The target is a DUF4352 domain-containing protein from Mycobacteriaceae.

Target sequence: MQITGAFIAIHAEIVDQKLNVTGGVLDWISVPKVGSVDDAGNPIGGLFYLVTLMQAGPDDQQKPCRMKLELARHDQTVETLAEGEITFDGDTGENRFWVMPFVMQAERQGRMVLINSIEGGGFVSIPVDVRFS

Starting nanobody, numbered sequentially along the chain: QVQLVESGGGLVQAGGSLRLSCAASGFTFNAFFIYWYRQAPGKEREWVAAIIANSGYKEYADSVKGRFTISRDNAKNTVYLQMNSLKPEDTAVYYCYVNMSGSYWGQGTQVTVSA

In silico complex, binder last:
Amino acid sequence: MQITGAFIAIHAEIVDQKLNVTGGVLDWISVPKVGSVDDAGNPIGGLFYLVTLMQAGPDDQQKPCRMKLELARHDQTVETLAEGEITFDGDTGENRFWVMPFVMQAERQGRMVLINSIEGGGFVSIPVDVRFS
Amino acid sequence: QVQLVESGGGLVQAGGSLRLSCAASGFTFNAFFIYWYRQAPGKEREWVAAIIANSGYKEYADSVKGRFTISRDNAKNTVYLQMNSLKPEDTAVYYCYVNMSGSYWGQGTQVTVSA
């Protein structure tokens, strides 16, 4: 399984086996500061959706695929924002996609890099301009 | 393959409580939202609450904040919706839902809140 593209959006979902995207290919994002919580003490974050475009090889039928979204900050620290295991149903074609929600906070504003990877299937770097909400 | 089975619905008086369960199978609990939606008679489905299974990040619709609590038990692949201070306007069929490589709905469980 190889990544052929990735981007973030305000919302994405699958309807009738097609990808629907709202507010796609974001250049900048608005997120709460690190440590923000709601009235119940639950973390508040900016919610976004990762869309990953992929191509299946001949041996990728019925095999689980591990996906990760990481955030690289200015100080070179890397944080895992989301990860998951993907299994595609039997007769799925060669062109595949995945929709994964993730939640983000930031300590600072400015340019950061999101890294979307598939185990054994490459990666895509997504630069974003991060601003406080 | 992917299956969601809701349970715990029923008839309850206003001000009462119910706990709904969504038992999931055919996928691993990971960085997905598991959603609760509801549909009242003659209305469109509306979102109620969501949880990302592995992190525990939660969101609620304004109409249920402070009354409903979403939770999960990852060992049982189950999501719960604790509904307190129920009102007649909470009467609906409640569905769990996931959207990841496809769109998957449960069959629903009826909640009826009498005055």
């Amino acid at each position: 399984m190889q990544i052929t593209g990735a981007f973030i959006a305000i919302h994405a979902e699958i309807v009738d086996q097609k990808l629907n995207v709202t507010g796609g290919v974001l250049d900048w994002i608005s997120v709460p500061k690190v440590g923000s919580v709601d009235d119940a003490g639950n973390p508040i974050g900016g919610l976004f959706y990762l869309v990953t475009l992929m191509q299946a090889g001949p041996d990728d039928q019925q095999k689980p695929c591990r996906m990760k979204l990481e955030l690289a900050r200015h100080d070179q620290t890397v944080e895992t924002l989301a990860e998951g295991e993907i299994t595609f149903d039997g007769d799925t074609g060669e062109n595949r996609f995945w929709v994964m929600p993730f939640v983000m906070q930031a300590e600072r504003q400015g340019r950061m890099v999101l890294i979307n990877s598939i185990e054994g299937g490459g990666f895509v770097s997504i630069p974003v301009d991060v601003r406080f909400s | 393959q992917v299956q969601l089975v809701e349970s715990g619905g029923g008839l309850v008086q206003a001000g009462g409580s119910l706990r709904l369960s969504c038992a999931a199978s055919g996928f691993t609990f990971n960085a997905f939202f598991i959603y609760w939606y509801r549909q009242a008679p003659g209305k469109e489905r509306e979102w109620v609450a969501a949880i990302i299974a592995n992190s525990g990040y939660k969101e609620y619709a304004d109409s249920v904040k402070g009354r409903f609590t979403i939770s999960r038990d990852n060992a049982k692949n189950t999501v719960y919706l604790q509904m307190n201070s129920l009102k007649p306007e909470d009467t609906a069929v409640y569905y769990c839902y996931v959207n990841m490589s496809g769109s998957y709905w449960g069959q629903g469980t009826q909640v009826t809140v009498s005055a």

Nothing here is measured in a lab: every structure and every outcome is a computed prediction.

## Round 1: position 33

Aspartate goes in place of the binder's Phe33, a CDR1 residue that rests on the target's Leu47 and Pro101. With it, the target is predicted to be engaged far worse than by the starting design, which remains the incumbent. No reliable pose emerges, probably because a small, charged side chain cannot replace a ring on this hydrophobic patch.

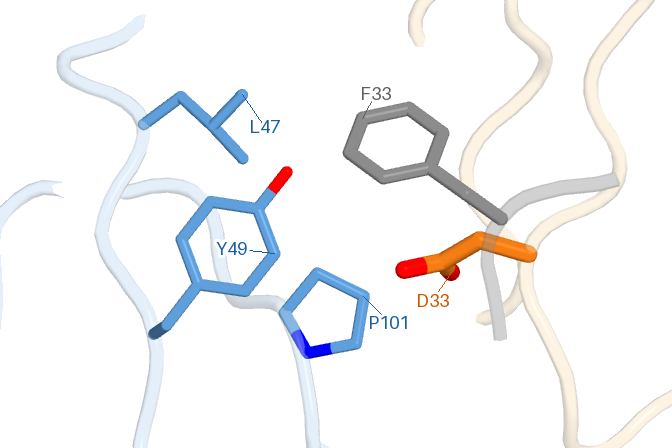
Aspartate in place of Phe33, overlaid on the earlier pose by target Leu47, Tyr49 and Pro101, with the old side chain gray, the new one orange and the target blue. Only one of the repeated predictions is pictured each time, with dashes for its possible hydrogen bonds; the text goes by what most predictions agree on, which may be fewer bonds.

## Round 2: positions 52 and 100

The binder takes leucine in place of Ile52 in CDR2 and glutamine in place of Met100 in CDR3. Ile52 only grazes the target's Val103, and Met100 pairs backbone to backbone with the target's Val99. This variant is predicted to bind better and becomes the incumbent.

Leu52 settles on target Pro101, while Gln100 keeps the backbone pairing and adds contact with target Trp98. The binder's Thr28 and Tyr104 also gain hydrogen bonds, to the target's Glu85 backbone and Asp89 respectively. Fuller packing may explain the gain, but neither substitution can be credited alone.

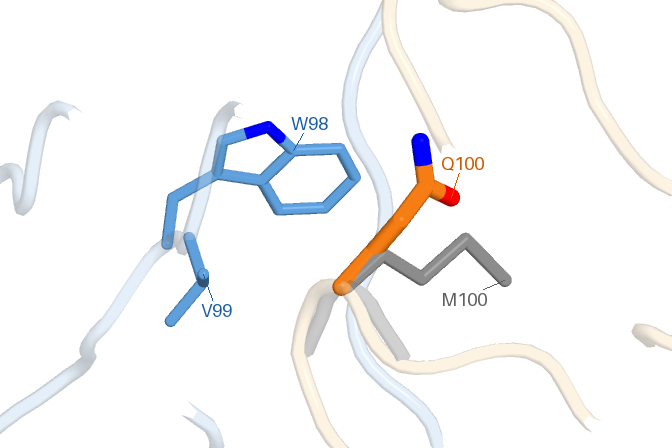
Glutamine in place of Met100, with target Trp98 and Val99.

## Round 3: positions 30, 102 and 103

Aspartate goes in place of the binder's Asn30, arginine in place of Gly102 and glutamate in place of Ser103. On the target, Asn30 hydrogen-bonds to the Glu83 backbone, Gly102 brushes Ile14, and Ser103 bonds to the Ile14 backbone. Together the substitutions are predicted to stabilize the complex, and all are carried forward.

Asp30 has no lasting contact, and Arg102 only skims target Ile14, Asp89 and Gly90. Glu103 lies against target Ile14 and Val15 and bonds to the backbone of Asp16, despite their like charges. Its longer reach along that strand is a plausible contributor.

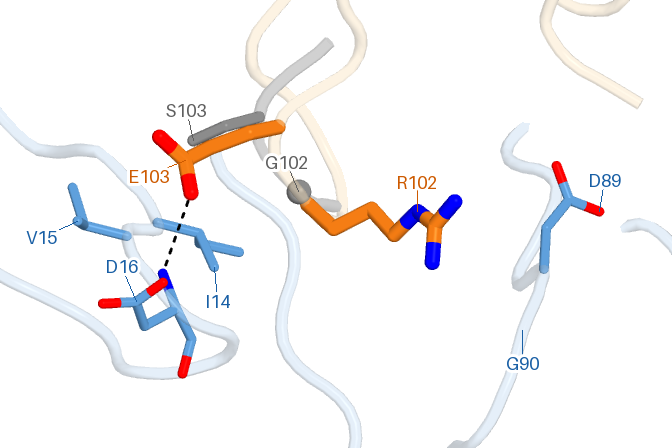
Glutamate in place of Ser103 and arginine in place of Gly102, with target Ile14, Val15, Asp16 and Asp89.

## Round 4: positions 101 and 104

The binder receives glycine in place of Ser101 and arginine in place of Tyr104. Both old residues bond to the target's Thr87 backbone; Ser101 also touches target Phe88, and Tyr104 bonds to target Asp89. Predicted binding is impaired, so the incumbent stays.

Both new residues make only glancing contact, even though Arg104 is near the acidic Asp89. A new salt bridge from the binder's Asp30 to target Arg66 apparently cannot repay the lost hold on the target's 87–89 loop.

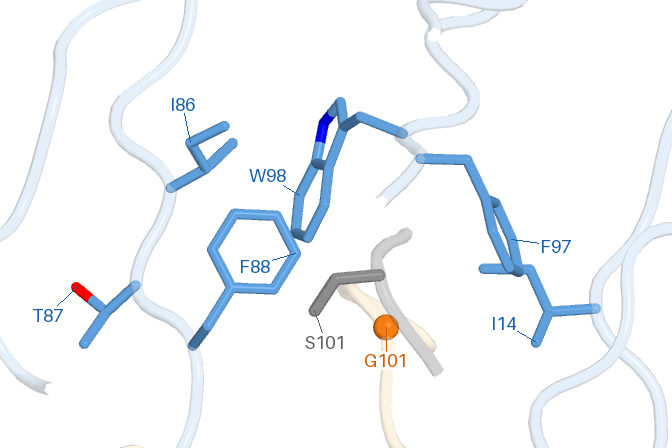
Glycine in place of Ser101, with target Thr87, Phe88 and Trp98.

## Round 5: position 33

Valine goes in place of the binder's Phe33, the partner of target Leu47 and Pro101. The model has this variant engaging the target far worse than the incumbent, and it is dropped. Val33 keeps Pro101 but loses Leu47, which suggests that the site needs reach as well as hydrophobicity.

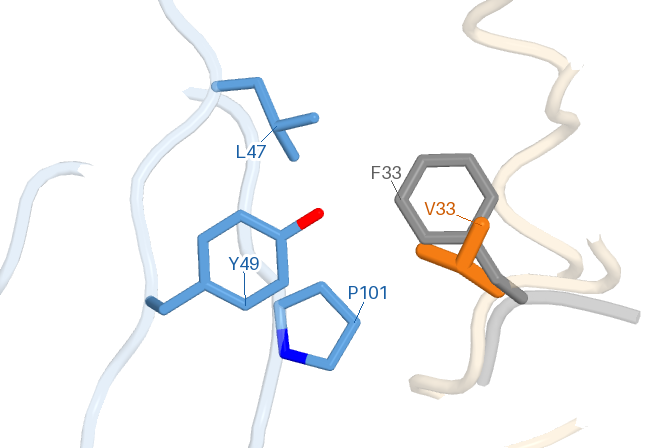
Valine in place of Phe33, with target Leu47, Tyr49 and Pro101.

## Round 6: positions 52 and 57

CDR2 takes proline in place of Leu52, which sits on target Pro101, and asparagine in place of Tyr57, which covers target Leu47 and Val103. The variant is predicted to bind far worse and is set aside.

Pro52 has no stable contact, and Asn57 instead meets the target's Ile44 and the Gly45 backbone. Uncovering the hydrophobic patch is the likely cost, though proline may also distort the loop.

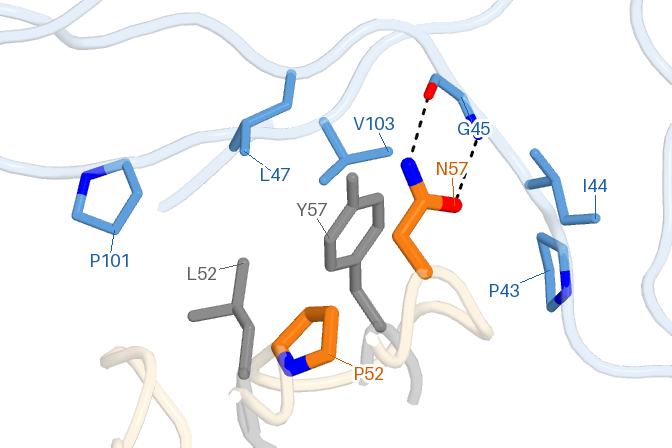
Asparagine in place of Tyr57 and proline in place of Leu52, with target Ile44, Gly45, Leu47, Pro101 and Val103.

## Round 7: positions 31, 99 and 100

Isoleucine goes in place of the binder's Ala31, tyrosine in place of Asn99 and leucine in place of Gln100. Ala31 lightly touches target Glu83, Met100 and Pro101. Asn99 lies on target Glu13 and Ile14 and bonds to the latter's backbone, while Gln100 pairs with target Val99.

The computed complex is greatly destabilized, and the incumbent stands. No dependable pose remains. Extra bulk at 31 or 99 may crowd the interface, but the effects cannot be separated.

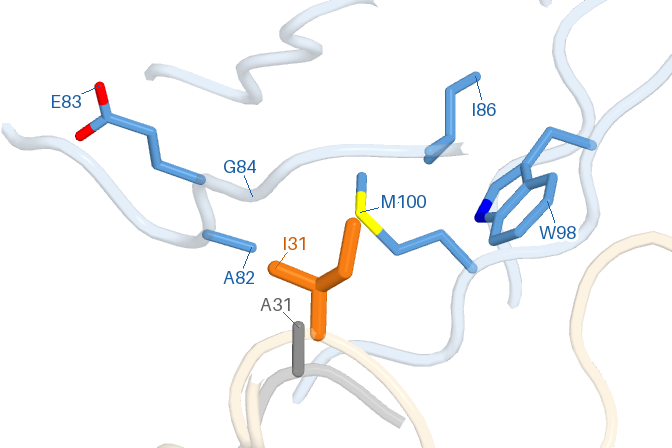
Isoleucine in place of Ala31, with target Ala82, Glu83, Gly84 and Met100.

## Round 8: positions 97 and 104

CDR3 takes arginine in place of Tyr97, which grazes target Ile14, and glycine in place of Tyr104, which bonds to the target's Thr87 backbone and Asp89. A severe impairment of binding is predicted, and neither is kept. The model finds no settled pose. Besides removing those bonds, losing both rings may undermine the loop's own shape.

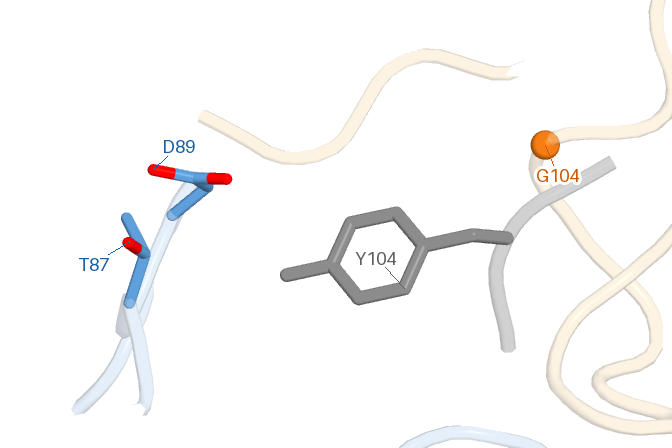
Glycine in place of Tyr104, overlaid on the earlier pose by target Thr87 and Asp89.

## Round 9: positions 26 and 33

Aspartate goes in place of the binder's Gly26, whose backbone bonds to target Thr87, and asparagine in place of Phe33, on target Leu47 and Pro101. With these, predicted engagement is far poorer than the incumbent's, and the variant is discarded.

Asp26 loses the bond and Asn33 retains only Pro101, while the binder's Tyr57 also slips off Leu47. This fits a need for a large hydrophobe at 33, although Asp26 may share the blame.

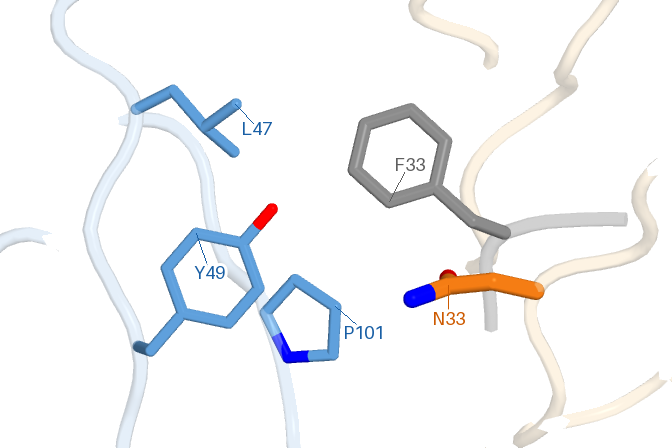
Asparagine in place of Phe33, with target Leu47, Tyr49 and Pro101.

## Round 10: positions 58 and 101

Isoleucine goes in place of the binder's Lys58, which makes no regular contact, and aspartate in place of Ser101, which touches target Phe88 and bonds to the Thr87 backbone. The variant is predicted to bind better and takes over as incumbent.

Ile58 stays clear of the target, and Asp101 keeps Phe88 but gives up the hydrogen bond. The binder's Arg102 now forms a salt bridge with target Asp89 as Tyr104 releases it, and the binder's Thr28 pairs with the target's Glu85 backbone. The benefit may therefore be indirect, and could come from either substitution.

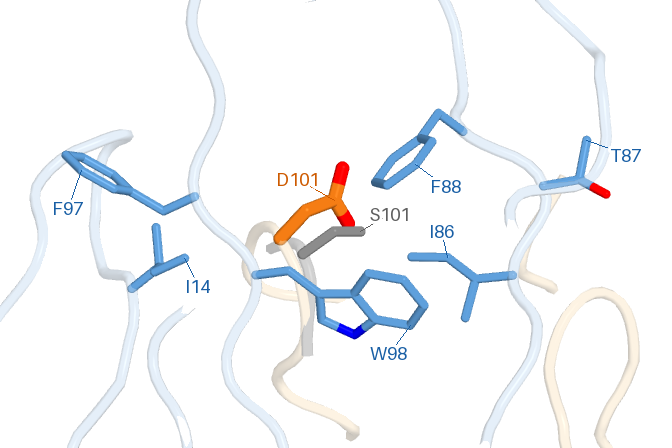
Aspartate in place of Ser101, with target Thr87, Phe88 and Trp98.

## Round 11: positions 28 and 99

The binder takes tyrosine in place of Thr28 and histidine in place of Asn99. Thr28 touches target Gly84 and bonds to the Glu85 backbone; Asn99 touches target Glu13 and Ile14 and bonds to the Ile14 backbone. The pair is predicted to destabilize the complex and is not retained.

Tyr28 lies on target Glu83 and Gly84, and His99 still meets Glu13 and Ile14, but neither keeps its hydrogen bonds. Ring packing seems a poor exchange for small polar groups that fit the target's backbone.

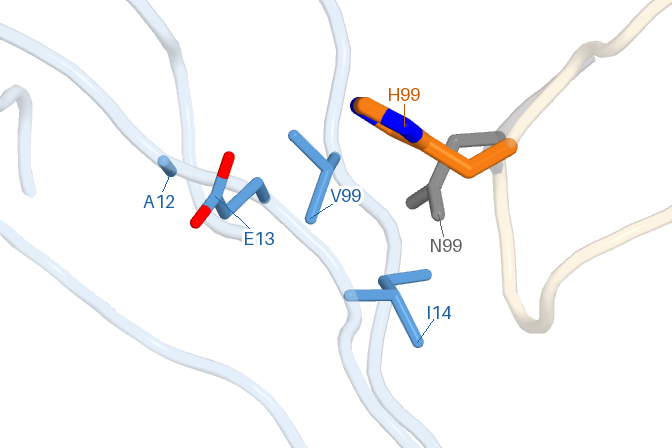
Histidine in place of Asn99, with target Glu13 and Ile14.

## Round 12: positions 32, 52 and 103

Tyrosine goes in place of the binder's Phe32, aspartate in place of Leu52 and proline in place of Glu103. On the target, Phe32 contacts Ile86, Trp98 and Met100, Leu52 contacts Pro101, and Glu103 contacts Val15 and the Asp16 backbone.

Predicted binding suffers greatly, leaving the incumbent in place. No credible pose is found. Added polarity at two hydrophobic sites could be responsible, as could proline's constraint on CDR3.

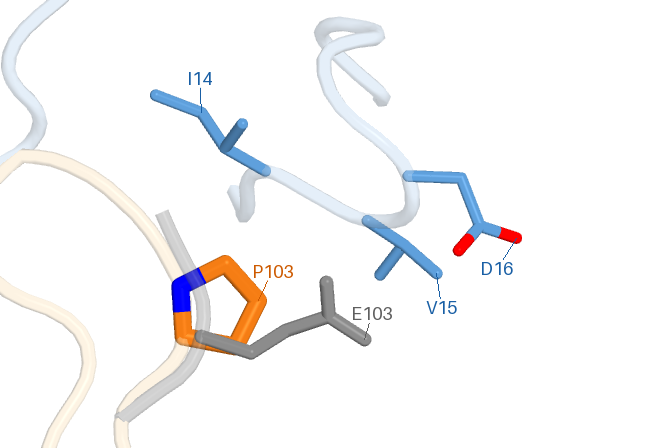
Proline in place of Glu103, overlaid on the earlier pose by target Ile14, Val15 and Asp16.

## Round 13: position 103

Histidine goes in place of the binder's Glu103, which touches target Val15 and bonds to the Asp16 backbone, close to that residue's negative charge. The target is predicted to be engaged far worse than by the incumbent, which stays. The pose becomes uncertain, so glutamate's flexible reach and hydrogen bond probably matter more than the nearby repulsion.

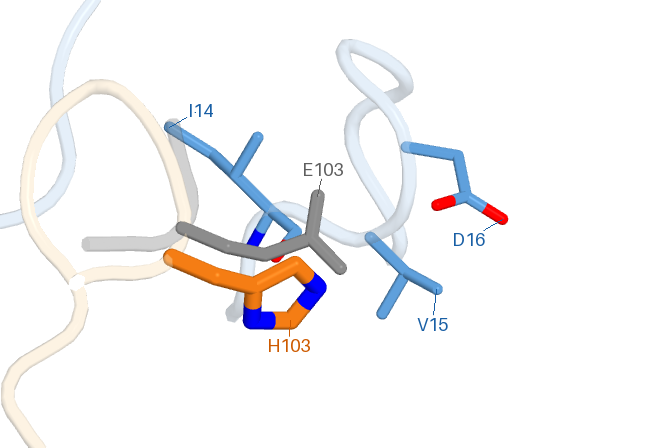
Histidine in place of Glu103, with target Ile14, Val15 and Asp16.

## Round 14: position 99

Arginine goes in place of the binder's Asn99, which rests on target Glu13 and Ile14 and bonds to the Ile14 backbone. This variant is expected to bind far worse and is dropped.

Arg99 keeps the packing but bonds to the target's Ala12 backbone instead, and forms no salt bridge with Glu13. The binder's Glu103 loses its hold on target Val15 and Asp16. As with histidine and tyrosine, a larger residue seems unable to reproduce asparagine's fit.

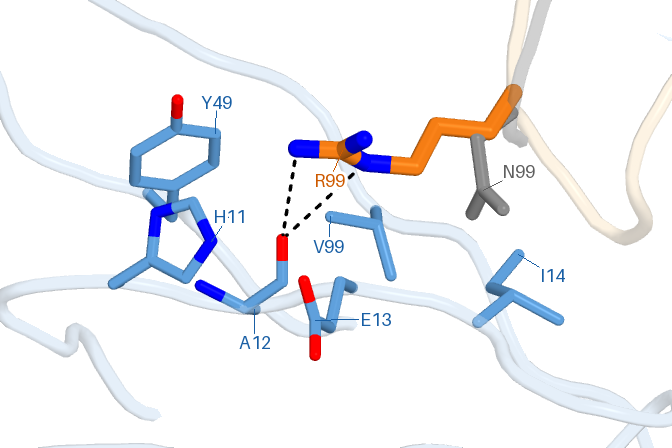
Arginine in place of Asn99, with target Ala12, Glu13 and Ile14.

## Round 15: position 34

Valine goes in place of the binder's Ile34, a CDR1 residue with no persistent target contact. The substitution is predicted to stabilize the complex and joins the incumbent.

Val34 stays out of the interface, but its neighbors shift. The binder's Phe29 gains target Met67 and Glu83, while its Phe32 leaves target Trp98 and Met100. The smaller side chain may let CDR1 seat differently.

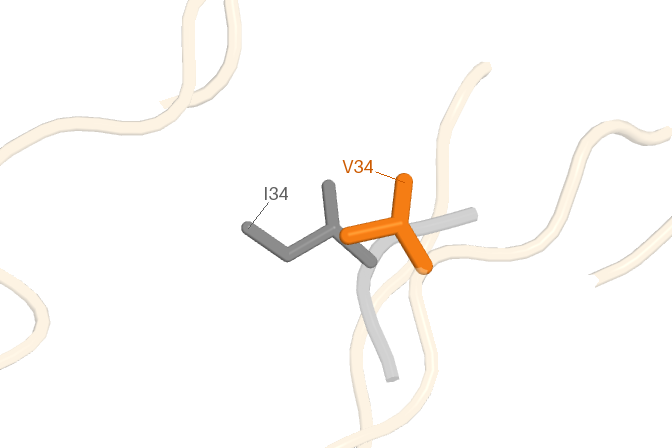
Valine in place of Ile34, with no target residue near enough to show.

## Round 16: position 55

CDR2 takes threonine in place of Ser55, which just brushes target Val103. The prediction is essentially no net effect on binding, so serine stays. Thr55 touches Val103 just as lightly, suggesting that an extra methyl has little to do here. The binder's Asp30 gains bonds to the target's Glu83 backbone without evident benefit.

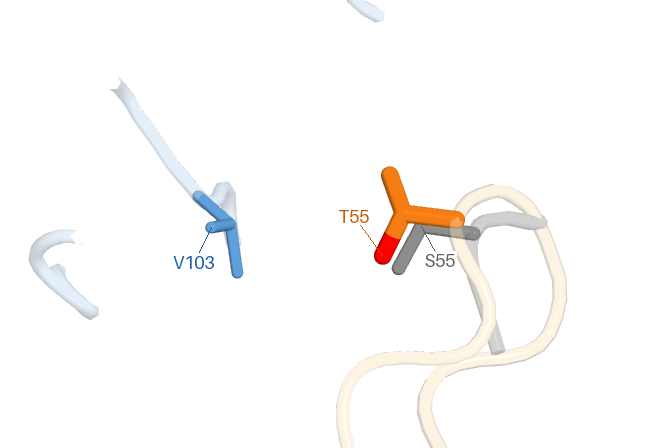
Threonine in place of Ser55, with target Val103.

## Round 17: position 53

Arginine goes in place of the binder's Ala53, a CDR2 residue that holds no contact with the target. With it, the target is predicted to be engaged better, making this the new incumbent.

Arg53 makes no lasting contact either. The binder's Asp30 gains packing on target Ala82 and bonds to the Glu83 backbone, but those bonds also appear in round 16 without a gain. The contacts leave this result largely unexplained.

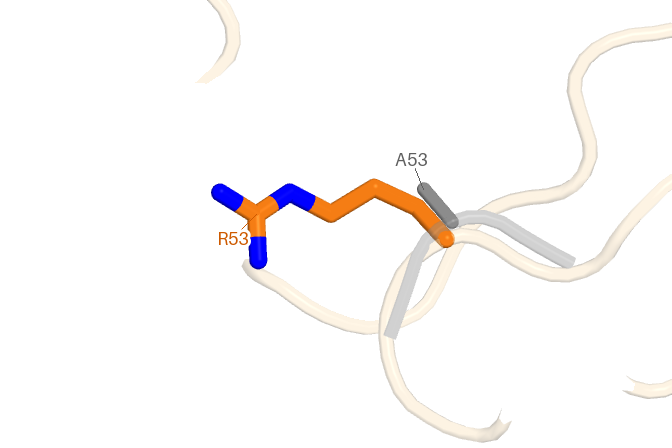
Arginine in place of Ala53, with no target residue near enough to show.

## Round 18: positions 29, 33 and 103

Arginine goes in place of the binder's Phe29, leucine in place of Phe33 and serine in place of Glu103. Phe29 nestles among target Met67, Ala82 to Gly84, Ile86, Trp98 and Met100, and pairs with the Glu85 backbone. Phe33 covers target Leu47 and Pro101, and Glu103 holds target Val15 and Asp16. The variant is predicted to bind worse and is not kept.

Arg29 trades its packing for a salt bridge with target Glu83, close to the like-charged Arg66. Leu33 meets target Tyr49 and Pro101 but misses Leu47, and Ser103 bonds to the target's Ile14 backbone. Emptying the Phe29 site is a likely cost, though it is not tested alone.

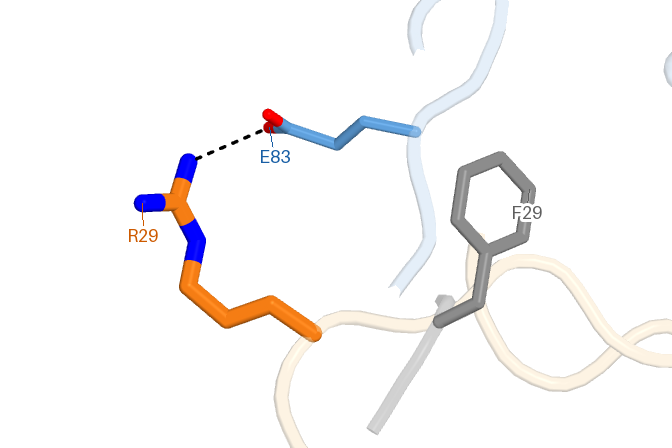
Arginine in place of Phe29 by target Glu83, with the old binder overlaid on the new pose.

## The best design

The round 17 design is the best overall, with a confidently modelled interface and far better predicted binding than the start. It carries Asp30, Val34, Leu52, Arg53, Ile58, Gln100, Asp101, Arg102 and Glu103.

Final sequence: QVQLVESGGGLVQAGGSLRLSCAASGFTFDAFFVYWYRQAPGKEREWVAAILRNSGYIEYADSVKGRFTISRDNAKNTVYLQMNSLKPEDTAVYYCYVNQDREYWGQGTQVTVSA

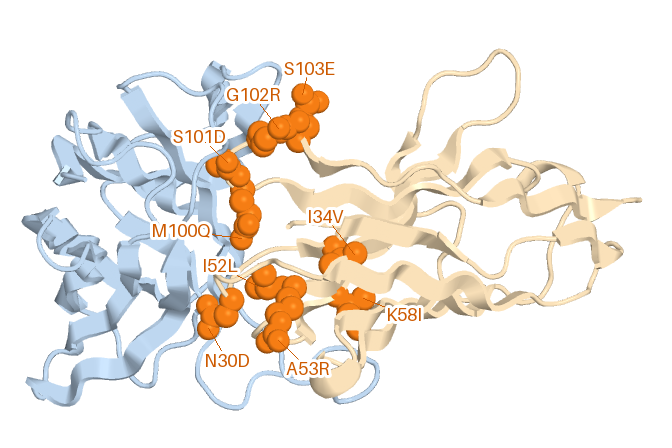
The final complex, with the target pale blue, the binder pale orange and side chains that differ from the start as orange spheres.

## What this target wants

The predictions favor large hydrophobic side chains at two sites. The binder's Phe33, supported by Leu52 and Tyr57, covers the patch formed by target Leu47, Pro101 and Val103. Its Phe29 fills the site around target Met67, Ile86, Trp98 and Met100, though the evidence for needing a ring there is less direct.

Around these, the predictions favor hydrogen bonds to the target's backbone. Binder residues 28 to 30 run along target Glu83 to Glu85, and binder residue 100 pairs with target Val99. A compact asparagine at 99 and a flexible glutamate at 103 hold the target's Ile14 to Asp16 stretch. At the target's Phe88 and Asp89, the preferred arrangement has the binder's Asp101 packing and Arg102 supplying a salt bridge. Positions 34 and 53 show that residues outside the contact surface can also raise predicted binding.

The predictions argue against smaller or polar residues at 33, bulkier ones at 99, and histidine at 103. More tentatively, they disfavor proline or aspartate at 52 and replacing Tyr104. They also warn against choosing by charge alone: arginines at 29, 99 and 104 each lie near an acidic target residue, yet all belong to variants predicted to bind worse.